# Fitting a minibinder to a ClbS/DfsB four-helix bundle

The starting design was a 64-residue, three-helix minibinder that rested its second helix against the target, with support from its first. The target was a ClbS/DfsB family four-helix bundle protein from Actinomycetota. All structures here were modelled, and every effect on binding is a prediction rather than a measurement.

Target sequence: MGIPSRQEALAILHEGQEALDSLVEQLSPTDLARPATIGGGDWSAKDLIGHMAFCEEIALVTIEAWLRGERPPIEETFTAGETDEQNAWNQERKQSWSLDRVRGESAATHRQLVAAIEGMTDQEWTSRRPFEGDDAHEDLGTELGDVLGAPDRPFGHAFAHLPDLEAYARSVASR

Starting binder: SSKEIFKFVTLLFQKVEEQGTYSPTEIIEIFFKLMAAVKKNKNGPSPEEIIEILKELVEEIDKQ

This is the structural model for those sequences.
């Protein structure tokens, strides 16, 4: 299976975002802010929304650096998937944000990411790494699929979190 | 400890974000560059060293 095209990547991102938004709309502001409701740890649905946006912010920084011919800043700290330290920093800095700010910033980030991918040429999407290194990711589309993905699911990061959000939404509905 | 460095960095970034000078993308770029520089310091940088690195990164972004 080759890497998804830009159109396929956009379709995957849209499907994930629509599914997340549908579940979020089922929850009141109070329920969205309730801690320790998503995934068995400390996260609220608000934290999940902010986390999804963080991964898309990383993708935007990656696109900007790559197309400038520069090493993306995440590369020296990035591991397969997201690290606990990076996720914790993002969660902590957003703790004082209102729910409305988290949702608004997340929606704006998603629109910016979609616009950035739509605005690329196919040559840019398939461009090889413009900087030295022995990274296994040889082209931008592959890199982005990993940044925005889950194991074996390029661009499918949202789908990794959907079961937890759905379980919570169902538990709230059954009260 | 790395937990103390993390909390100090988070506080610094709350202050930087309050200024409203940098876009969300610039905040993320500065953060990852700072953490890369911090990781190169094998014993963990002092708070003063972290602030110096942050000032240099912010100045670099300002030149863009």
């Amino acid at each position: 299976m080759g890497i998804p095209s830009r159109q396929e990547a956009l379709a995957i991102l849209h499907e994930g975002q629509e599914a997340l938004d549908s579940l979020v709309e089922q929850l009141s502001p109070t329920d969205l802010a309730r801690p320790a409701t998503i995934g068995g740890g400390d996260w609220s649905a608000k934290d999940l929304i902010g986390h999804m946006a963080f991964c898309e912010e990383i993708a935007l920084v990656t696109i900007e650096a790559w197309l400038r011919g520069e090493r993306p800043p995440i590369e020296e700290t990035f591991t397969a998937g997201e690290t606990d330290e990076q996720n914790a920093w993002n969660q902590e800095r957003k703790q004082s944000w209102s729910l409305d700010r988290v949702r608004g910033e997340s929606a704006a980030t998603h629109r910016q990411l979609v616009a950035a991918i739509e605005g690329m040429t196919d040559q840019e999407w398939t461009s090889r790494r413009p900087f030295e290194g022995d990274d296994a990711h040889e082209d931008l589309g592959t890199e982005l699929g990993d940044v925005l993905g889950a194991p074996d699911r390029p661009f499918g990061h949202a789908f990794a979190h959907l079961p937890d959000l759905e379980a919570y939404a169902r538990s709230v509905a059954s009260r | 400890s790395s937990k103390e460095i993390f909390k100090f960095v988070t506080l610094l970034f709350q202050k930087v974000e309050e200024q409203g000078t940098y876009s969300p993308t610039e905040i993320i770029e500065i953060f990852f560059k700072l953490m890369a520089a911090v990781k190169k310091n094998k014993n963990g940088p002092s708070p003063e060293e972290i602030i110096e690195i942050l000032k240099e990164l912010v100045e670099e972004i300002d030149k863009q």

The binder's Thr10, Phe13, Ile28 and Phe31 gathered around the target's Trp89, while its Phe32 lay on a largely hydrophobic patch that included Phe54, Ile58 and Pro73. Salt bridges joined binder Glu17 to target Arg93 and binder Glu29 to target Arg68. Each candidate was built from the best design so far, called the parent, and compared with it. All mutations were in the binder.

## The start of helix 2

The first candidate changed Pro24 to Asn and was predicted to outperform its parent as a binder. Proline had only grazed the target's Glu105, whereas asparagine hydrogen-bonded to Glu57 and Arg93. An amide can both donate and accept hydrogen bonds, which probably suited a spot between an acid and a base. Nearby packing also shifted, with binder Ile28 reaching target Ile58. Asn24 was carried forward.

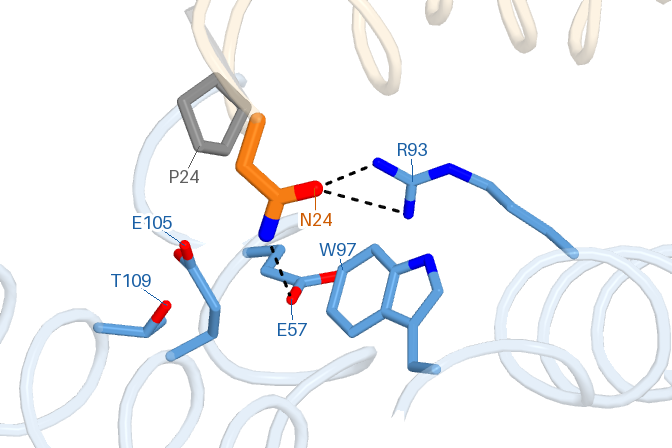
Pro24 to Asn near the target's Glu57, Arg93 and Glu105, with the old side chain in gray, the new one in orange and target residues in blue. In every panel, a dashed line is a polar contact in that particular model; the description keeps to bonds found in a majority of the models.

Changing Thr10 to Gly, Asn24 to Asp, Glu29 to Tyr and Lys39 to Val together seemed to hurt predicted binding badly. The candidate could not be placed reliably on the target, so its contacts were unknown. In the parent, Thr10 had touched the target's Trp89 and Glu92, Asn24 had bonded to Glu57 and Arg93, and Glu29 and Lys39 had formed salt bridges with Arg68 and Glu82. Tyrosine and valine cannot supply those charges, but no single mutation could be blamed. The parent stayed.

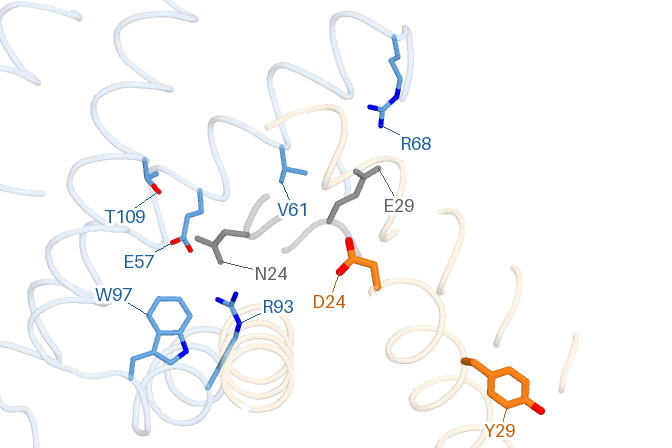
Glu29 to Tyr and Asn24 to Asp, laid onto the parent's pose near the target's Arg68, Val61, Glu57 and Arg93.

Given Thr25 to Val and Ile28 to Val, the next candidate was expected to surpass the parent. Position 25 traded a hydroxyl for a methyl group and moved from the target's Val61 to Leu60, a natural partner for a nonpolar side chain. Val28, though smaller than isoleucine, still reached Phe54, Glu57, Ile58, Val61 and Trp89. Elsewhere, binder Asn24 gained a hydrogen bond to target Glu105. Both valines were kept, with their separate contributions unknown.

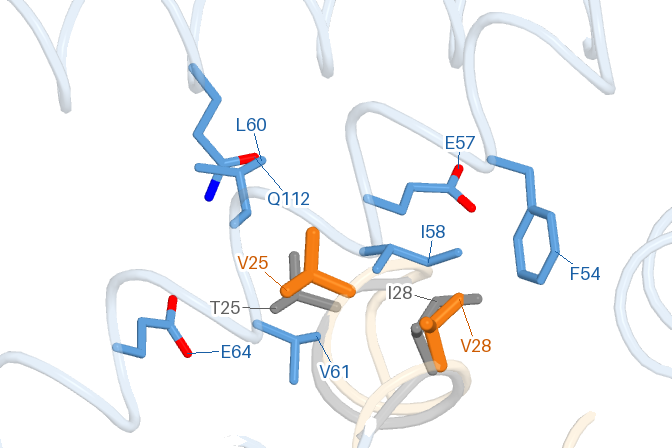
Ile28 to Val and Thr25 to Val beside the target's Phe54, Ile58, Leu60 and Val61.

## Helix 1 and its neighbours

With Glu17 to His in helix 1 and Val25 to Arg in helix 2, the parent remained the better predicted binder. His17 touched the target's Trp97 and hydrogen-bonded to Arg101, but the glutamate's salt bridges to Arg93 and Arg101 were gone. Arg25 stayed against Leu60 and added a salt bridge to Glu64. That new pairing may have been too little compensation for removing an acid from between two arginines, although neither mutation was tried alone.

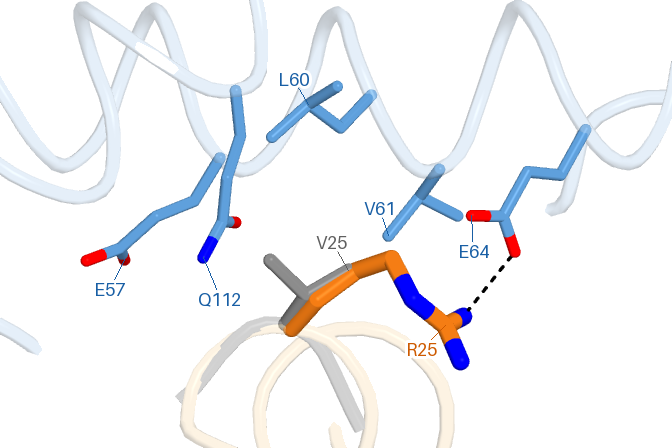
Val25 to Arg near the target's Leu60, Val61 and Glu64.

Changing Glu18 to Gln seemed to do essentially nothing to predicted binding, and it was not kept. Neither side chain made lasting contact with the target, which presumably left little for the loss of charge to affect.

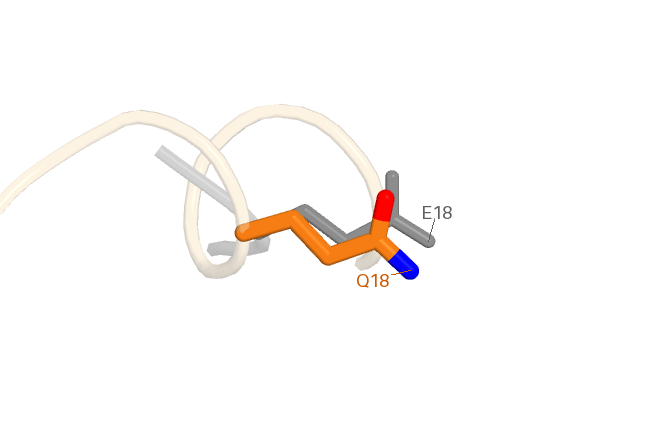
Glu18 to Gln, with no target residue close enough to be drawn.

Given Thr10 to Met, the candidate was expected to roughly equal the parent. Both residues leaned on the target's Glu92, and the longer methionine found no additional partner. Thr10 stayed.

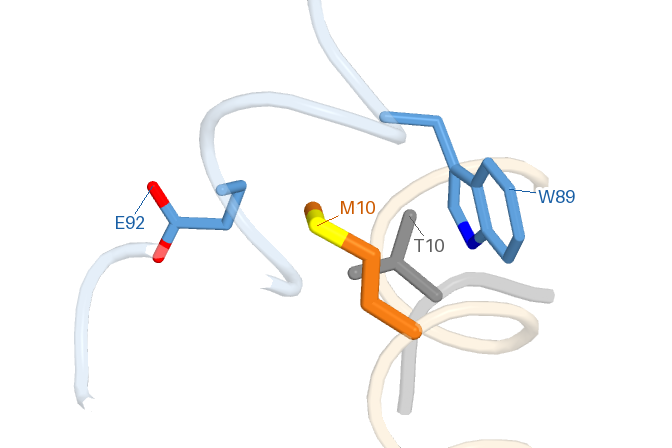
Thr10 to Met beside the target's Trp89 and Glu92.

## The middle of helix 2

With Ser2 to Ala, Phe32 to Leu, Lys40 to Glu and Gln64 to Arg, the candidate was predicted to outperform the parent. Leu32 still met the target's Ile58, Pro73 and Gln86 but no longer reached Phe54 or Ile74. Ala2 lost a faint touch on Glu85, Glu40 gave up the salt bridge to Glu76, and Arg64 sat near the similarly charged Arg68. These contacts did not explain the gain. All four mutations went forward.

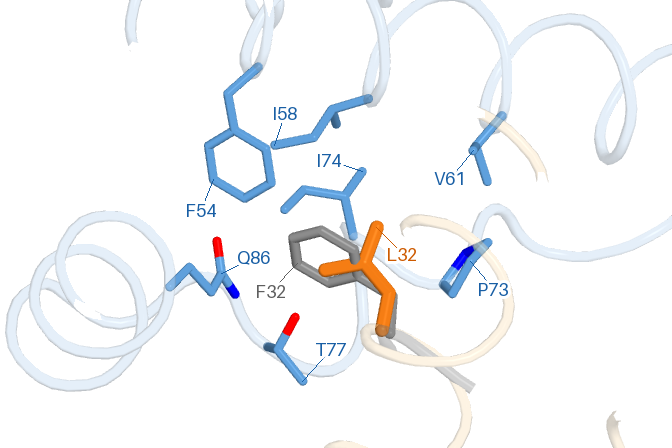
Phe32 to Leu among the target's Phe54, Ile58, Pro73 and Gln86.

Changing Phe31 to Trp and Ala36 to Ile seemed to help predicted binding. The larger ring at 31 kept the target's Gln86 and Trp89 and extended to Glu85. Alanine had touched only Glu76, while Ile36 also covered Pro73 and Thr77. Binder Lys39 gained a salt bridge to Glu85, though Val28 and Leu32 both left the target's Ile58. The two larger side chains plausibly buried more surface, and this candidate became the parent.

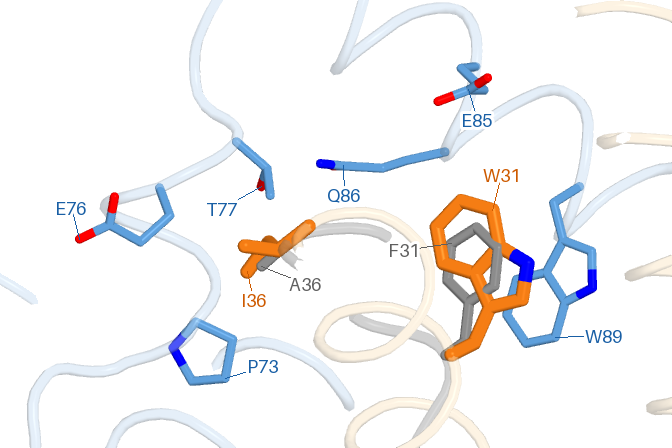
Phe31 to Trp and Ala36 to Ile against the target's Glu85, Gln86, Trp89, Pro73, Glu76 and Thr77.

Given Phe6 to Leu, Glu17 to Arg, Leu32 to Phe and Arg64 to Val, the candidate was expected to fall far short of the parent. Phe32 regained the target's Phe54 and Ile58, and Val64 removed the positive charge near Arg68. However, Leu6 lost the contacts that phenylalanine had been making with Glu85, Ala88 and Trp89, and Arg17 could not pair with Arg93. Binder Thr10 also left Trp89. Loosening helix 1 may have outweighed any gains, and none of the mutations was kept.

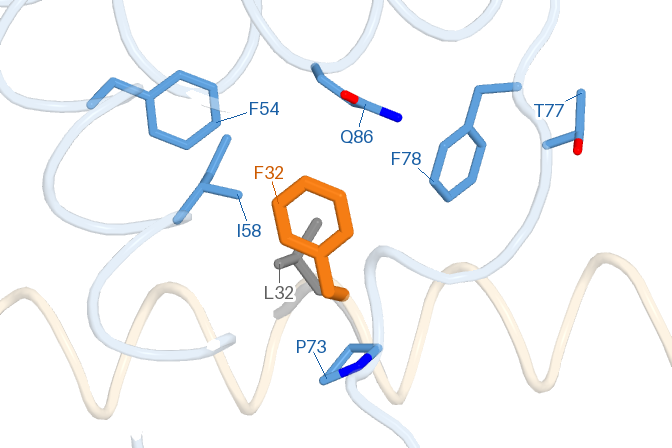
Leu32 to Phe near the target's Phe54, Ile58, Pro73 and Gln86.

## The surface around the target's Glu82 and Glu85

With Met35 to Trp in helix 2 and Glu60 to Ala in helix 3, the parent was by far the better predicted binder. Methionine had only brushed the target's Glu85, whereas Trp35 lay against Phe78 and Glu82. Ala60 removed a negative charge near Glu70. Both changes looked reasonable locally, but binder Phe6, Thr10 and Val25 lost their respective contacts with Ala88, Trp89 and Val61, hinting at a disturbed fit across the interface.

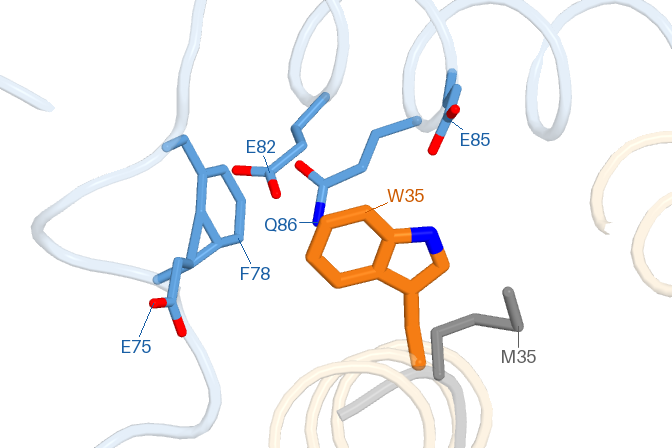
Met35 to Trp near the target's Phe78, Glu82 and Glu85.

Pairing Phe6 to Leu with Met35 to Trp seemed to hurt predicted binding, so the parent stayed. The smaller Leu6 held on to the target's Trp89 but no longer reached Glu85 or Ala88. Trp35 rested on Glu85 and hydrogen-bonded to it, while binder Ile36 came away from Glu76.

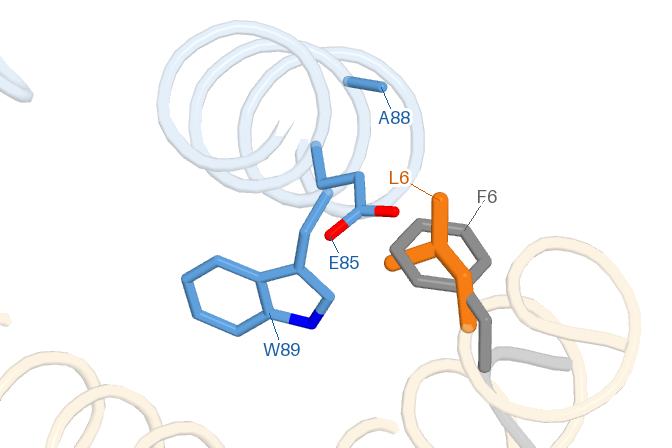
Phe6 to Leu beside the target's Glu85, Ala88 and Trp89.

Given Met35 to Trp alone, the candidate was expected to fall short of the parent, and it was set aside. The indole again hydrogen-bonded to the target's Glu85, but binder Phe6 lost that residue and Ile36 lost Glu76. The bulky ring apparently made its own contact at its neighbours' expense. Since it was unfavorable by itself, the previous result could not be pinned on Leu6.

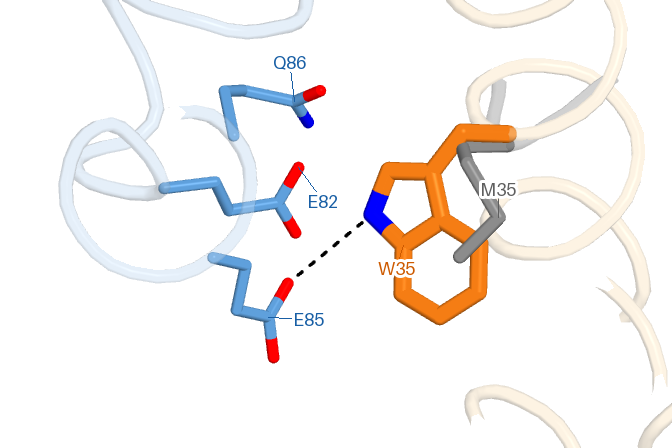
Met35 to Trp near the target's Glu82, Glu85 and Gln86.

With Trp31 to Phe and Met35 to Trp, the parent was again the better predicted binder. Phe31 withdrew from the target's Glu85, and Trp35 spread over Phe78, Glu82, Glu85 and Gln86, hydrogen-bonding to Glu82. Binder Val28 and Leu32 regained Ile58, but Phe6 lost Glu85, Leu32 lost Gln86 and Ile36 lost Glu76. Shrinking the ring one helical turn away did not rescue Trp35, despite its broader footprint.

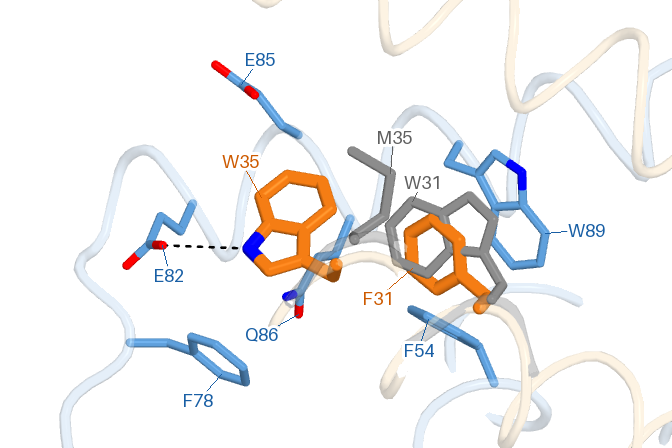
Trp31 to Phe and Met35 to Trp near the target's Phe78, Glu82, Glu85, Gln86 and Trp89.

## Around the target's Trp89 and Arg93

Changing Phe6 to His, Glu17 to Asp, Asn24 to Lys and Arg64 to Tyr seemed to hurt predicted binding severely, and all four were dropped. Asp17 preserved the salt bridge to the target's Arg93. Lys24 paired with Glu105 and touched Glu57 and Thr109, but lost asparagine's hydrogen bond to Arg93. His6 only skimmed Trp89 and Glu92, and Tyr64 had no steady partner. Weaker packing at 6 and a positive charge near Arg93 were both plausible costs.

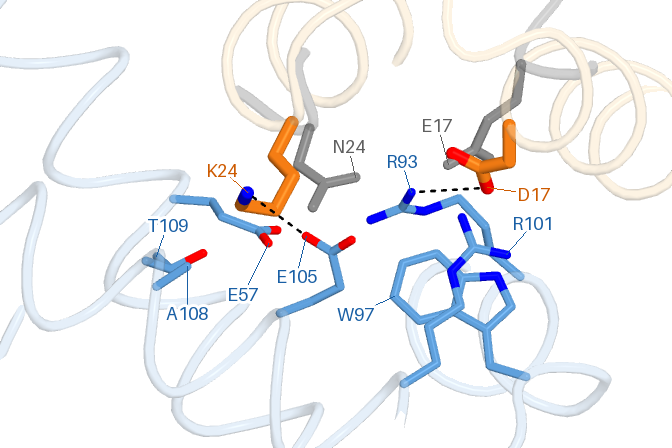
Asn24 to Lys and Glu17 to Asp near the target's Glu57, Arg93, Arg101 and Glu105.

Given Glu17 to Asn, Ile27 to Asn, Val28 to Ile and Leu32 to Asn, the candidate was expected to fall far short of the parent, which was retained. No dependable bound arrangement emerged. The asparagines replaced the acid facing the target's Arg93 and the hydrophobic side chains on Trp89 and Pro73. Amides are costly to bury without partners, making these likelier causes than Ile28, which earlier parents had accommodated.

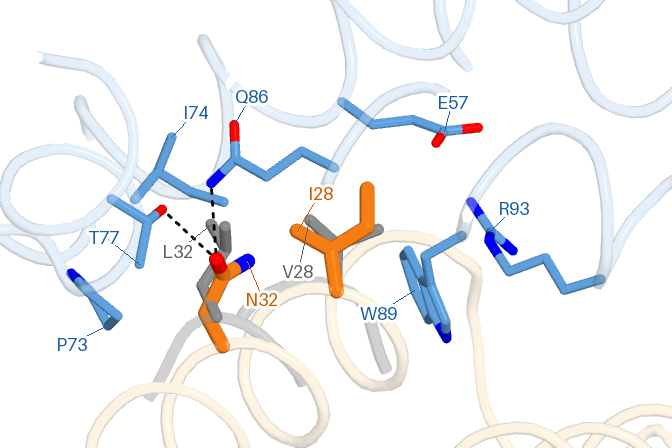
Val28 to Ile and Leu32 to Asn, with the target's Glu57, Pro73, Gln86 and Trp89.

With Glu17 to Asp and Trp31 to Phe, the parent was about matched as a predicted binder and stayed in place. The shorter acid still paired with the target's Arg93. Phe31 kept Gln86 and Trp89 while giving up Glu85. Binder Val28 regained Ile58, but Thr10 left Trp89, and Phe6 and Lys39 left Glu85. These conservative swaps appeared tolerable together, suggesting that tryptophan was not essential at 31.

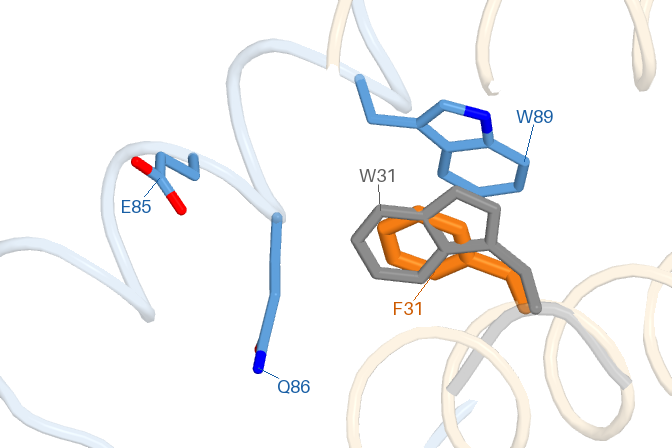
Trp31 to Phe beside the target's Glu85, Gln86 and Trp89.

Changing Glu17 to Met and Lys33 to Gln seemed to hurt predicted binding greatly, and neither was kept. Gln33 stayed on the target's Pro73 and removed a positive charge near Arg68. Met17 lost the salt bridge to Arg93, and contacts along helix 1 shifted: Leu11 and Gln14 met the target's Glu92 and Arg93, while Phe6 left Ala88 and Trp89. The acid at 17 may have helped hold this helix in position.

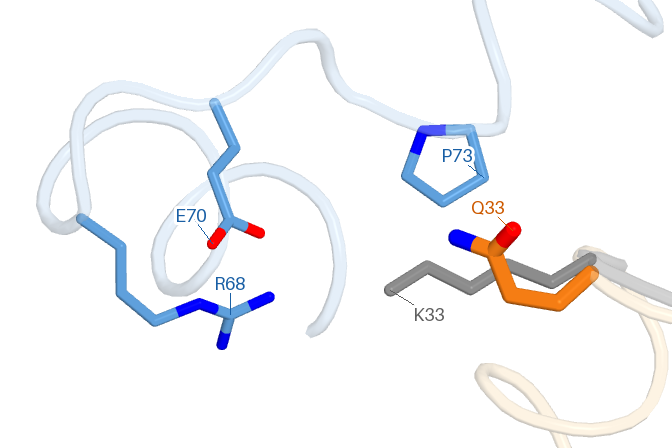
Lys33 to Gln near the target's Arg68, Glu70 and Pro73.

## What this target wants from a binder

The best design was the candidate that introduced Trp31 and Ile36. It also carried Ala2, Asn24, Val25, Val28, Leu32, Glu40 and Arg64. Its interface was modelled with confidence, and it was predicted to bind far better than the starting design.

Final binder: SAKEIFKFVTLLFQKVEEQGTYSNVEIVEIWLKLMIAVKENKNGPSPEEIIEILKELVEEIDKR

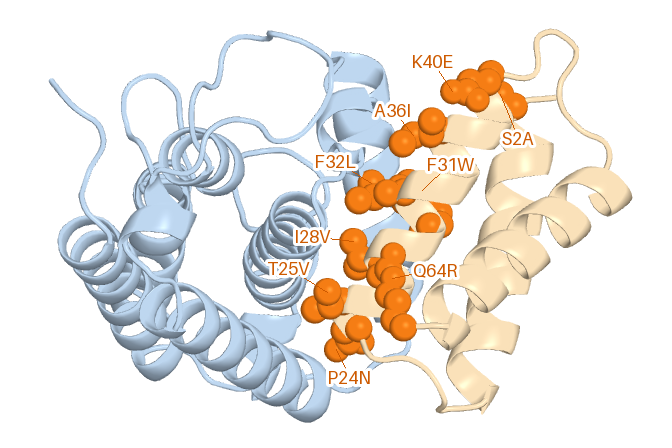
The final complex, with the target in pale blue, the binder in pale orange and side chains that differ from the start as orange spheres.

The predictions favored a largely hydrophobic cradle for the target's Trp89, formed by binder Phe6, Thr10, Phe13, Ile27, Val28 and either Trp or Phe at 31. Aliphatic side chains continued the interface along helix 2, with Val25 on the target's Leu60 and Val61, Leu32 on Pro73 and Gln86, and Ile36 on Pro73, Glu76 and Thr77.

Around that core, the models favored an amide at binder position 24 and an acid at 17, both facing the target's Arg93. Asn24 was the only gain shown in isolation. Every candidate without Glu or Asp at 17 was predicted to bind less well, though each carried other mutations. The best design also kept binder Glu29 paired with target Arg68, and binder Lys39 with Glu82 and Glu85.

The predictions argued most directly against tryptophan at 35. More tentatively, they disfavored replacing Phe6 with a smaller side chain or putting polar residues at 27 and 32. Mutations at 10 and 18 that found no new partner brought no predicted benefit, and even a new contact was a poor guide when it came with losses elsewhere on the interface.